The target was ribosome maturation factor RimM from Balneolales, possibly a single domain of it.

Target sequence: MIKKTPPGLSELGKVVKAQGTRGGLLIEVFNPASVNELPELVYIRYPDKQWVPYRLSDVREHKSRSRNLFFVILEGISSRTEAESLRDLTLMTDQPVSAIEDEESSVAGYNVLRSDGSHIGVVSDILETPAYDILVIQAGEKQVLIPWVDQYVTDCDHTEEQVMTKNTLDLESLA

Starting binder sequence: SKRANLQAQAIALIRFHREEAIEGAESEEEKREEFLEFKETVEFIVEKFQIDPKELSEDDREYLLRILKYIEENSN

Predicted structure:
């Protein structure tokens, strides 16, 4: 599939799913220029190549740390049925970006460390739930499940390929 | 077994989420959003790990059945 960006618009991210009963959306933001402050207007690319503008309102960060997820309302989208029709569609912005990014971040294979620097294991899989991602960690013959949230994950270092954790002993004891 | 341990861990994730989902909600709309997120997450976990109540400890089985009843009672 040939990917084309219309003049004056840059890729912001995509609609992940409808969230709630009043037209809320969970969106993923790919554009690094927008992660700290979402634009007032977004454009949704429909399959027939029409771009439809929507004003964002009611923006909240989602609790997940593995993706840049936001909970938003688009003015004019007020039911779950309408919101669900937008699933997987691309969001565009008129904010400038430096490049079309192709970075796909995955922590599979990263070392997982406790807060004291000791080793738990290696990430073997990542499970994406509606609420947060779950790290599946191979620790010898055992697998340990750790939710990717602030209570348990303190840092992710892509240069050193390490995930730093805390408060994991009770979770580990179940493995 | 590895499967039994994974299921026990999956139940522990549900316990963690249950406490967090209730503690933070302030409005009726926010409570409904947290409930739907919790319900969908529980359903994902149960399916993903193919949780079989017969393979759980008595405590985890009883807990899971309570959670599923809670979800059913509040889905309408």
């Amino acid at each position: 599939m040939i990917k084309k960006t219309p003049p004056g618009l840059s890729e912001l991210g995509k609609v992940v799913k409808a969230q709630g009963t009043r037209g809320g959306l969970l969106i993923e933001v790919f554009n690094p220029a927008s992660v700290n402050e979402l634009p007032e207007l977004v454009y949704i690319r429909y399959p027939d190549k029409q771009w439809v503008p929507y004003r964002l309102s009611d923006v909240r960060e989602h609790k997940s740390r593995s993706r840049n997820l936001f909970f938003v309302i688009l003015e004019g989208i007020s039911s779950r049925t309408e919101a669900e029709s937008l699933r997987d569609l691309t969001l565009m912005t008129d904010q400038p970006v430096s490049a079309i990014e192709d970075e796909e971040s995955s922590v599979a294979g990263y070392n997982v460390l406790r807060s004291d620097g000791s080793h738990i294991g290696v990430v073997s899989d990542i499970l994406e739930t509606p609420a947060y991602d779950i790290l599946v960690i191979q620790a010898g013959e055992k697998q340990v499940l750790i939710p990717w949230v602030d209570q348990y994950v303190t840092d992710c270092d892509h240069t050193e390929e390490q995930v730093m954790t805390k408060n994991t002993l009770d979770l580990e004891s179940l493995a | 077994s590895k499967r039994a341990n994974l299921q026990a861990q999956a139940i522990a994730l549900i316990r963690f989420h249950r406490e967090e989902a209730i503690e933070g909600a302030e409005s009726e709309e926010e409570k409904r959003e947290e409930f739907l997120e919790f319900k969908e997450t529980v359903e994902f976990i149960v399916e993903k790990f193919q949780i079989d109540p017969k393979e759980l400890s008595e405590d985890d089985r009883e807990y899971l059945l309570r959670i599923l009843k809670y979800i059913e009672e509040n889905s309408n």

The site centred on the target's strand residues Leu127, Ile134, Leu145 and Pro147, together with the loop from Thr129 to Tyr132. A 76-residue minibinder faced it with its first and second helices. Structures and binding changes alike came from a computational model, and none was measured. Each round made one swap in the best design so far, called the parent sequence.

## Round 1: Phe44Trp

With Phe44Trp, the binder ended up with better predicted binding. On the second helix, phenylalanine had rested against the target's Glu128 and Thr129. Tryptophan kept those contacts and reached Leu127 and Pro130, so its broader ring probably covered this patch more fully. Elsewhere, binder Glu30 gained a salt bridge to target Arg60, while binder Leu13 and Phe49 lost touch with target Leu145 and Leu127, respectively. The swap was carried forward.

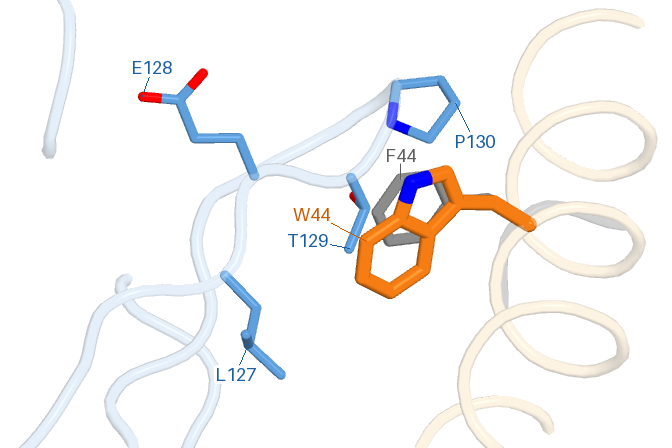
Phe44Trp, with the old side chain in gray, the new one in orange, and target Leu127, Glu128, Thr129 and Pro130 in blue. The close-ups each come from a single predicted structure, whose polar contacts are dashed; the description keeps to bonds found in a majority of the models.

## Round 2: Leu13Ile

I'd call Leu13Ile a predicted winner for binding the target. In the parent sequence, this first-helix leucine touched target Ile134 and Pro147, and isoleucine added Tyr132 and Leu145. Branching nearer the backbone may have suited this hydrophobic surface, although other contacts shifted too: binder Phe49 regained target Leu127, and binder Phe16 left target Tyr132 and Pro147. Ile13 joined Trp44 in the parent sequence.

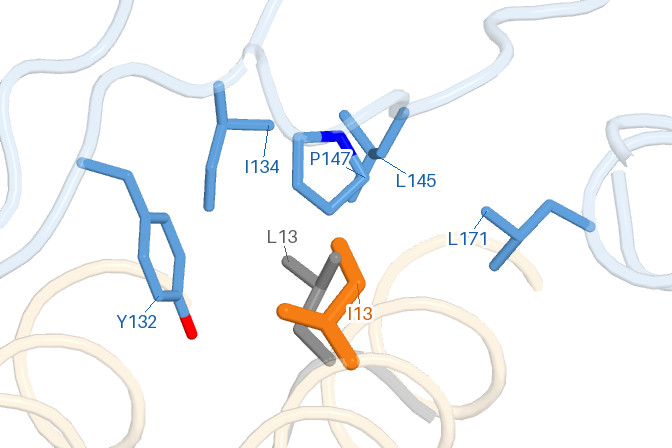
Leu13Ile among target Tyr132, Ile134, Leu145 and Pro147.

## Round 3: Trp44Phe

The modelled grip of the Trp44Phe variant neither tightened nor loosened. Phenylalanine gave up target Leu127 but held Glu128, Thr129 and, unlike at the start, Pro130. Binder Thr41 gained a hydrogen bond to the backbone of target Ala131, and binder Ile45 met target Ile134. Tryptophan's advantage thus seemed to depend on its surroundings. Trp44 stayed.

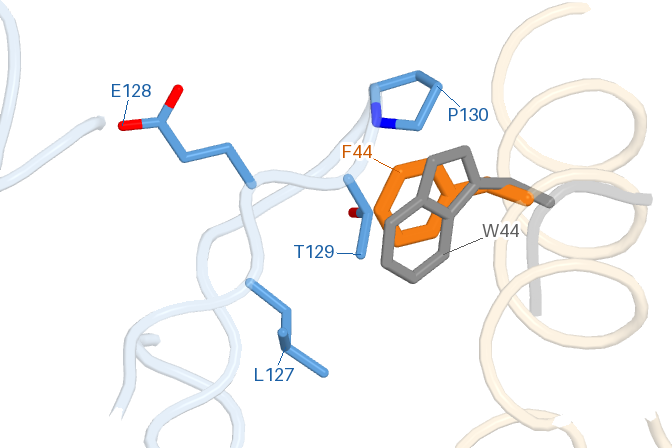
Trp44Phe beside target Leu127 through Pro130.

## Round 4: Glu40Phe

As for Glu40Phe, the binder was predicted to bind about as well as before. Either side chain leaned from the second helix onto target Pro130, and the aromatic ring found no further partner. The swap was not kept.

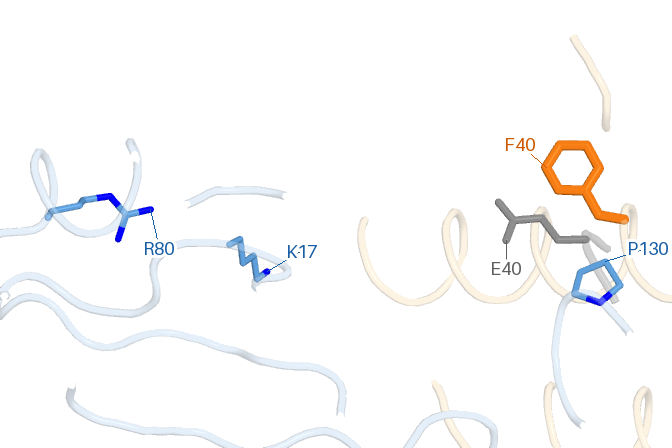
Glu40Phe with target Lys17, Arg80 and Pro130.

## Round 5: Phe49Tyr

I'd call Phe49Tyr a heavy loser for computed binding. Phenylalanine on the second helix had spanned target Leu127 and Leu145, whereas tyrosine retained only Leu145. Binder Thr41 also slipped off target Ala131. The added hydroxyl may have been hard to accommodate against leucines, whose side chains cannot hydrogen-bond. Phe49 stayed.

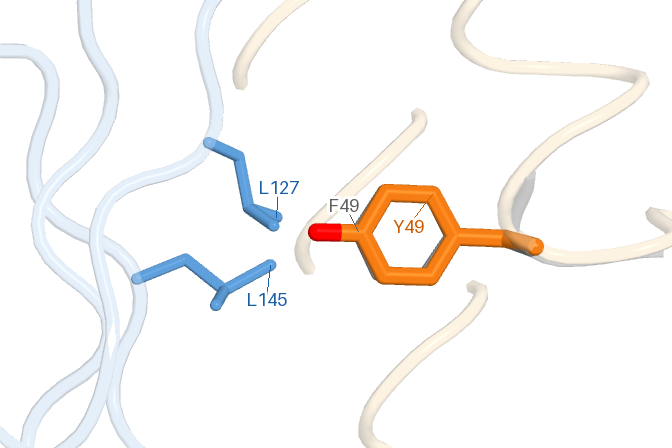
Phe49Tyr near target Leu127 and Leu145, with the old binder laid onto the new pose.

## Round 6: Ile13Trp

The predicted grip of the Ile13Trp variant loosened sharply. Isoleucine had nestled among target Tyr132, Ile134, Leu145 and Pro147. With tryptophan, the binder could not be placed reliably, so there were no new contacts to interpret. The ring was plausibly too bulky for this space, and the swap was dropped.

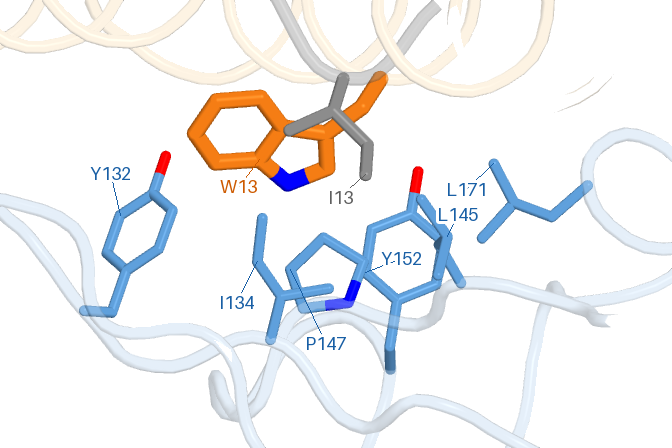
Ile13Trp with target Tyr132, Ile134, Leu145 and Pro147.

## Round 7: Glu33Lys

With Glu33Lys, computed binding ended up about where it had been. Glutamate on the second helix had formed a salt bridge with target Arg60. Lysine paired with target Glu28 instead, while lying near the target's like-charged Arg67. One pairing may have roughly replaced the other. The parent sequence stood.

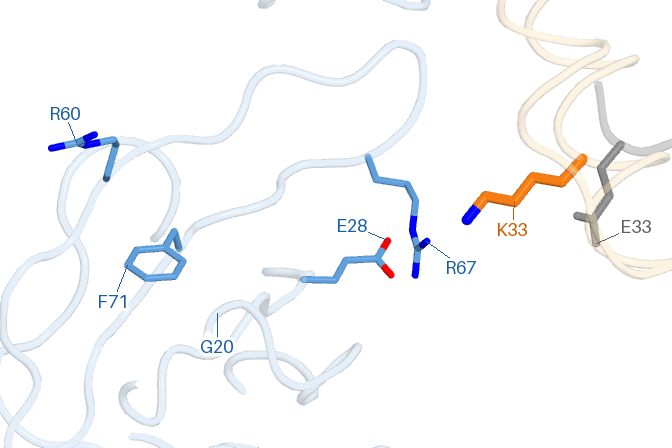
Glu33Lys with target Glu28, Arg60 and Arg67.

## Round 8: Asn5Phe

I'd call Asn5Phe a predicted loser by a wide margin. Asparagine, early in the first helix, had touched only target Ala175. Phenylalanine added Lys142, Glu172 and Leu174, but binder Gln9 lost its own contact with Ala175. The ring may have disturbed the fit around the target's C-terminus, though the contacts alone did not explain so large a loss. Asn5 stayed.

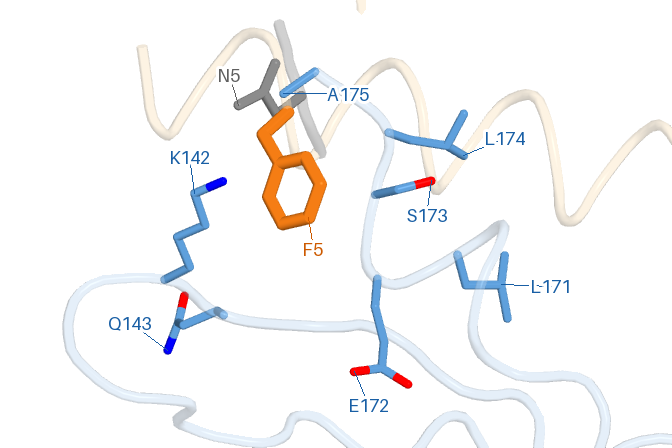
Asn5Phe beside target Lys142, Glu172, Leu174 and Ala175.

## Round 9: Glu37Leu

The Glu37Leu variant's modelled grip was essentially unchanged. This second-helix position lost its hydrogen bond to target His62, kept Ala131 and picked up Pro130, while binder Thr41 gained a hydrogen bond to the Ala131 backbone. The gains apparently offset the loss, and the swap was not adopted.

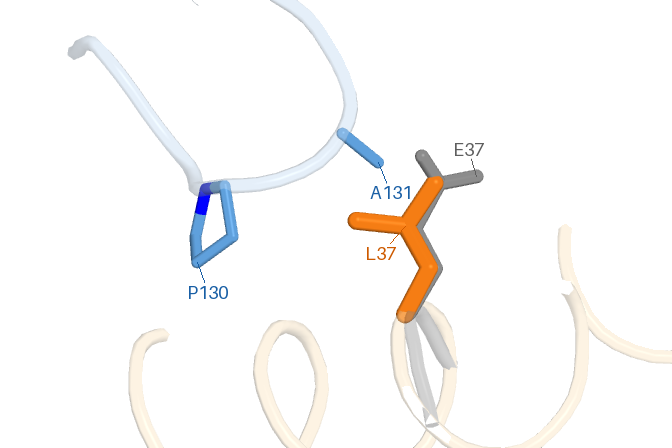
Glu37Leu near target Pro130 and Ala131, with the old binder overlaid on the new pose.

## Round 10: Lys48Glu

As for Lys48Glu, the binder was expected to bind much as before. Lysine had lain against target Leu127 from the second helix, and glutamate only grazed it. Neither that contact nor the positive charge seemed to matter much. Lys48 remained.

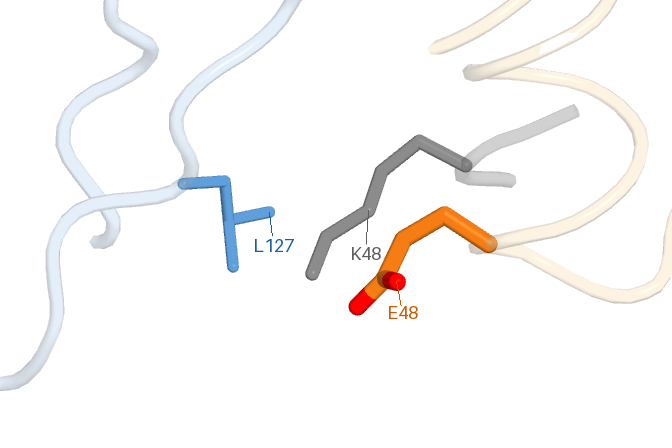
Lys48Glu beside target Leu127.

## Round 11: Gln9Pro

I'd call Gln9Pro a major loser for predicted binding. From the first helix, glutamine had hydrogen-bonded to the backbone of target Gln143 and Leu145 while touching Val144, Leu145, Leu174 and Ala175. Proline kept only nonpolar contact with Leu145 and Leu174. Both the missing bonds and proline's tendency to distort helices could have contributed. The swap was discarded.

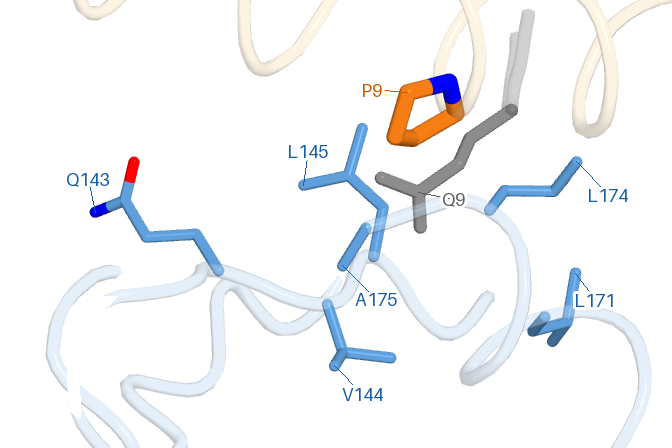
Gln9Pro with target Gln143, Val144, Leu145, Leu174 and Ala175.

## Round 12: Gln9Asn

The computed grip of the Gln9Asn variant loosened greatly. Asparagine still bonded to the backbone of target Leu145 but lost Gln143, Val144, Leu174 and Ala175. Being one carbon shorter, it probably lacked the reach. A new salt bridge from binder Glu37 to target Lys63 did not rescue it, and Gln9 stayed.

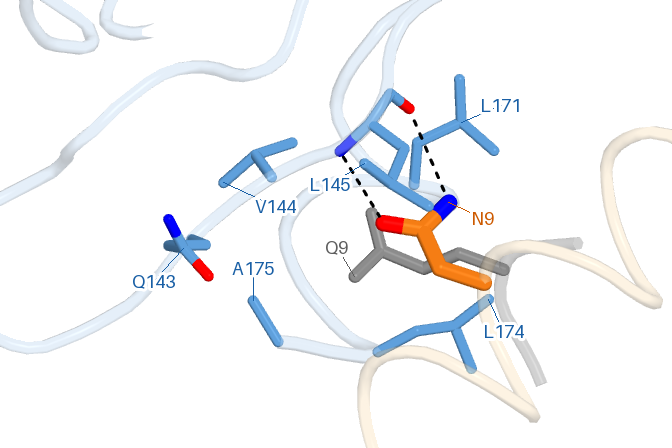
Gln9Asn beside target Gln143, Val144 and Leu145.

## Round 13: Gln9Ser

With Gln9Ser, the binder ended up with worse predicted binding. Serine touched only target Leu145 and made none of glutamine's backbone hydrogen bonds, again suggesting too short a reach. The contacts did not explain why it suffered less than asparagine. It was not kept.

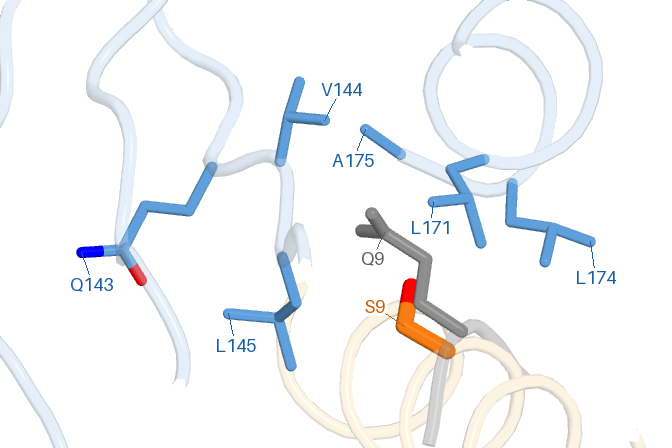
Gln9Ser with target Gln143, Leu145 and Leu174.

## Round 14: Asn5Asp

I'd call Asn5Asp neutral for modelled binding. Aspartate sat against target Ala175 just as asparagine had. Alongside the phenylalanine result, this suggested that size mattered more here than a negative charge. The parent sequence was unchanged.

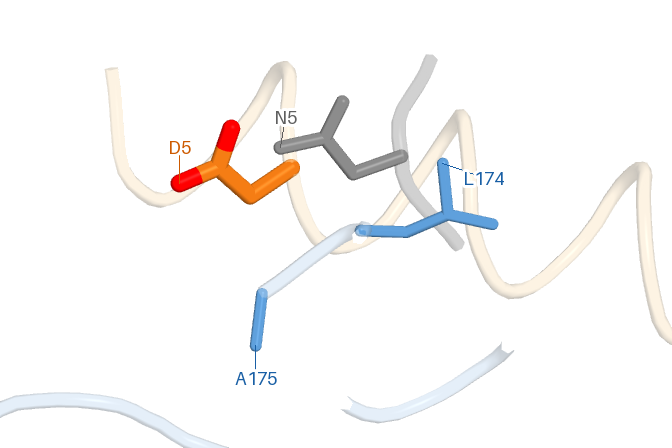
Asn5Asp near target Leu174 and Ala175.

## Round 15: Gln9Leu

The Gln9Leu variant's predicted grip was far looser. No trustworthy arrangement of the complex emerged, so its contacts were unknown. Leucine's side chain cannot form glutamine's hydrogen bonds to the target strand, which was a likely cause. Gln9 was retained.

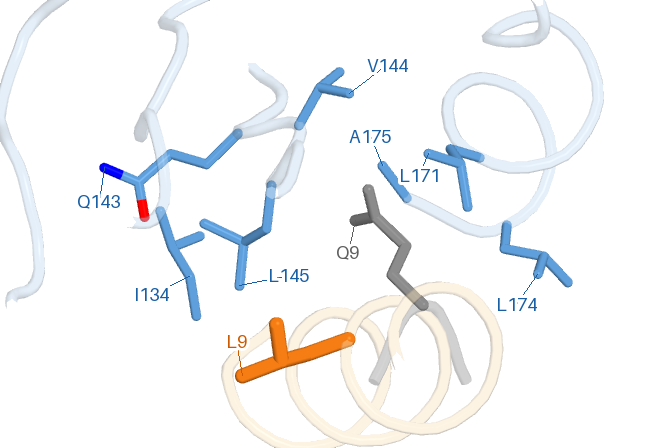
Gln9Leu with target Ile134, Gln143, Val144 and Leu145.

## Round 16: Phe16Met

As for Phe16Met, computed binding came out about the same. On the first helix, phenylalanine had touched target Val149, Gln151 and Tyr152. Methionine traded Gln151 for Tyr132 and Pro147, so a flexible hydrophobic chain seemed able to stand in for the ring. Phe16 stayed.

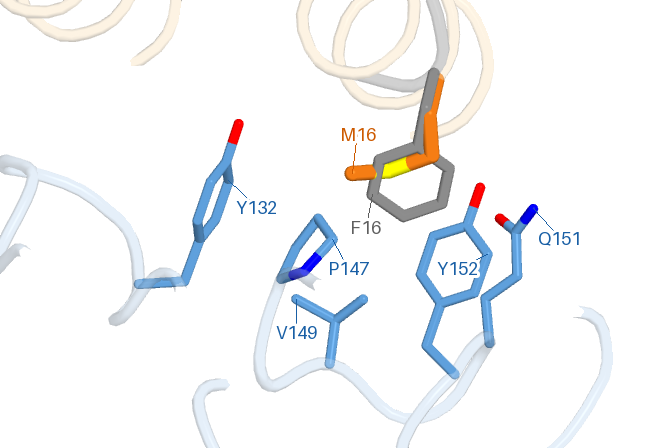
Phe16Met among target Tyr132, Pro147, Val149, Gln151 and Tyr152.

## Round 17: Leu36Tyr

I'd call Leu36Tyr neutral for predicted binding. This second-helix leucine had made no lasting contact with the target, and tyrosine merely brushed target Thr21, probably too lightly to matter. The swap was left out.

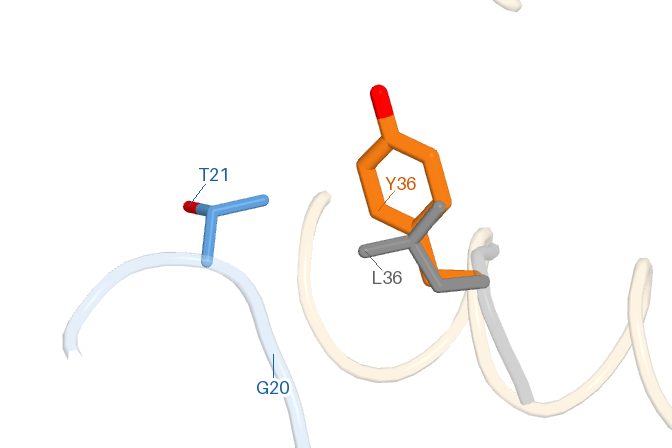
Leu36Tyr near target Gly20 and Thr21.

## Round 18: Glu33Gln

The modelled grip of the Glu33Gln variant neither tightened nor loosened. Glutamine lost the salt bridge to target Arg60 and found no stable replacement. That bridge therefore looked dispensable, which would also account for the tolerance of lysine. Glu33 remained.

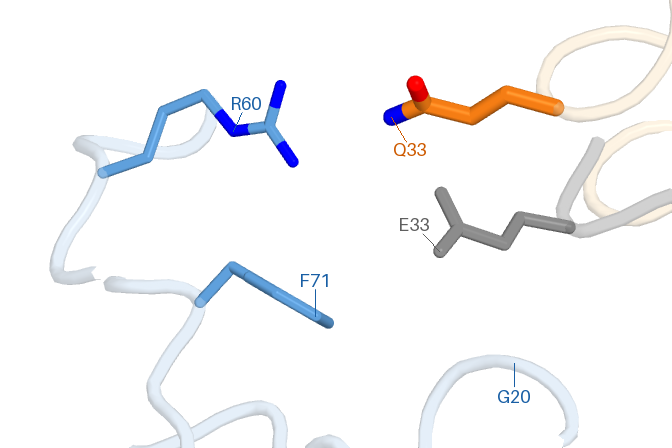
Glu33Gln with target Gly20, Arg60 and Phe71.

## The final design and what the target favored

The best design was Leu13Ile+Phe44Trp. It was predicted to bind far better than the starting binder, with a confidently modelled interface.

Final binder sequence: SKRANLQAQAIAIIRFHREEAIEGAESEEEKREEFLEFKETVEWIVEKFQIDPKELSEDDREYLLRILKYIEENSN

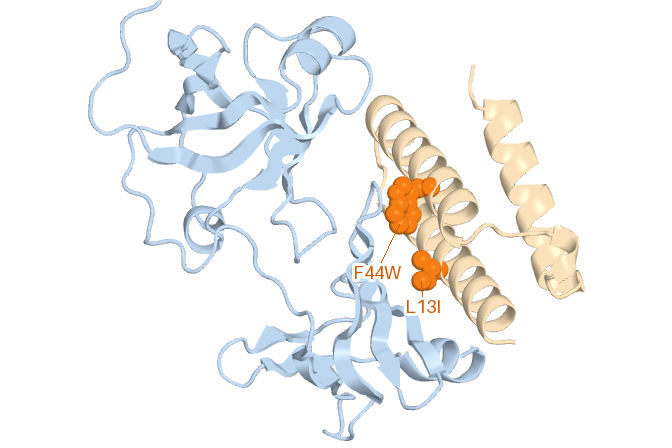
The whole final complex, with the target in pale blue, the binder in pale orange, and the changed side chains, Ile13 and Trp44, as orange spheres.

On the binder's first helix, the predictions favored a polar anchor beside closely fitted hydrophobic residues. Position 9 called for glutamine, apparently for its reach to the backbone of target Gln143 and Leu145. Position 13 did best with isoleucine against target Tyr132, Ile134, Leu145 and Pro147, and position 16 accepted phenylalanine or methionine.

On the second helix, they favored phenylalanine at 49 across target Leu127 and Leu145, and an aromatic ring at 44 over target Glu128 to Pro130. Tryptophan helped there initially, but phenylalanine did about as well once Ile13 was present. Binder positions 33, 36, 37, 40 and 48 tolerated the swaps tried without benefiting.

The predictions argued against shortening Gln9 or removing its amide, placing a bulky ring at binder position 5 or 13, and adding a hydroxyl to Phe49.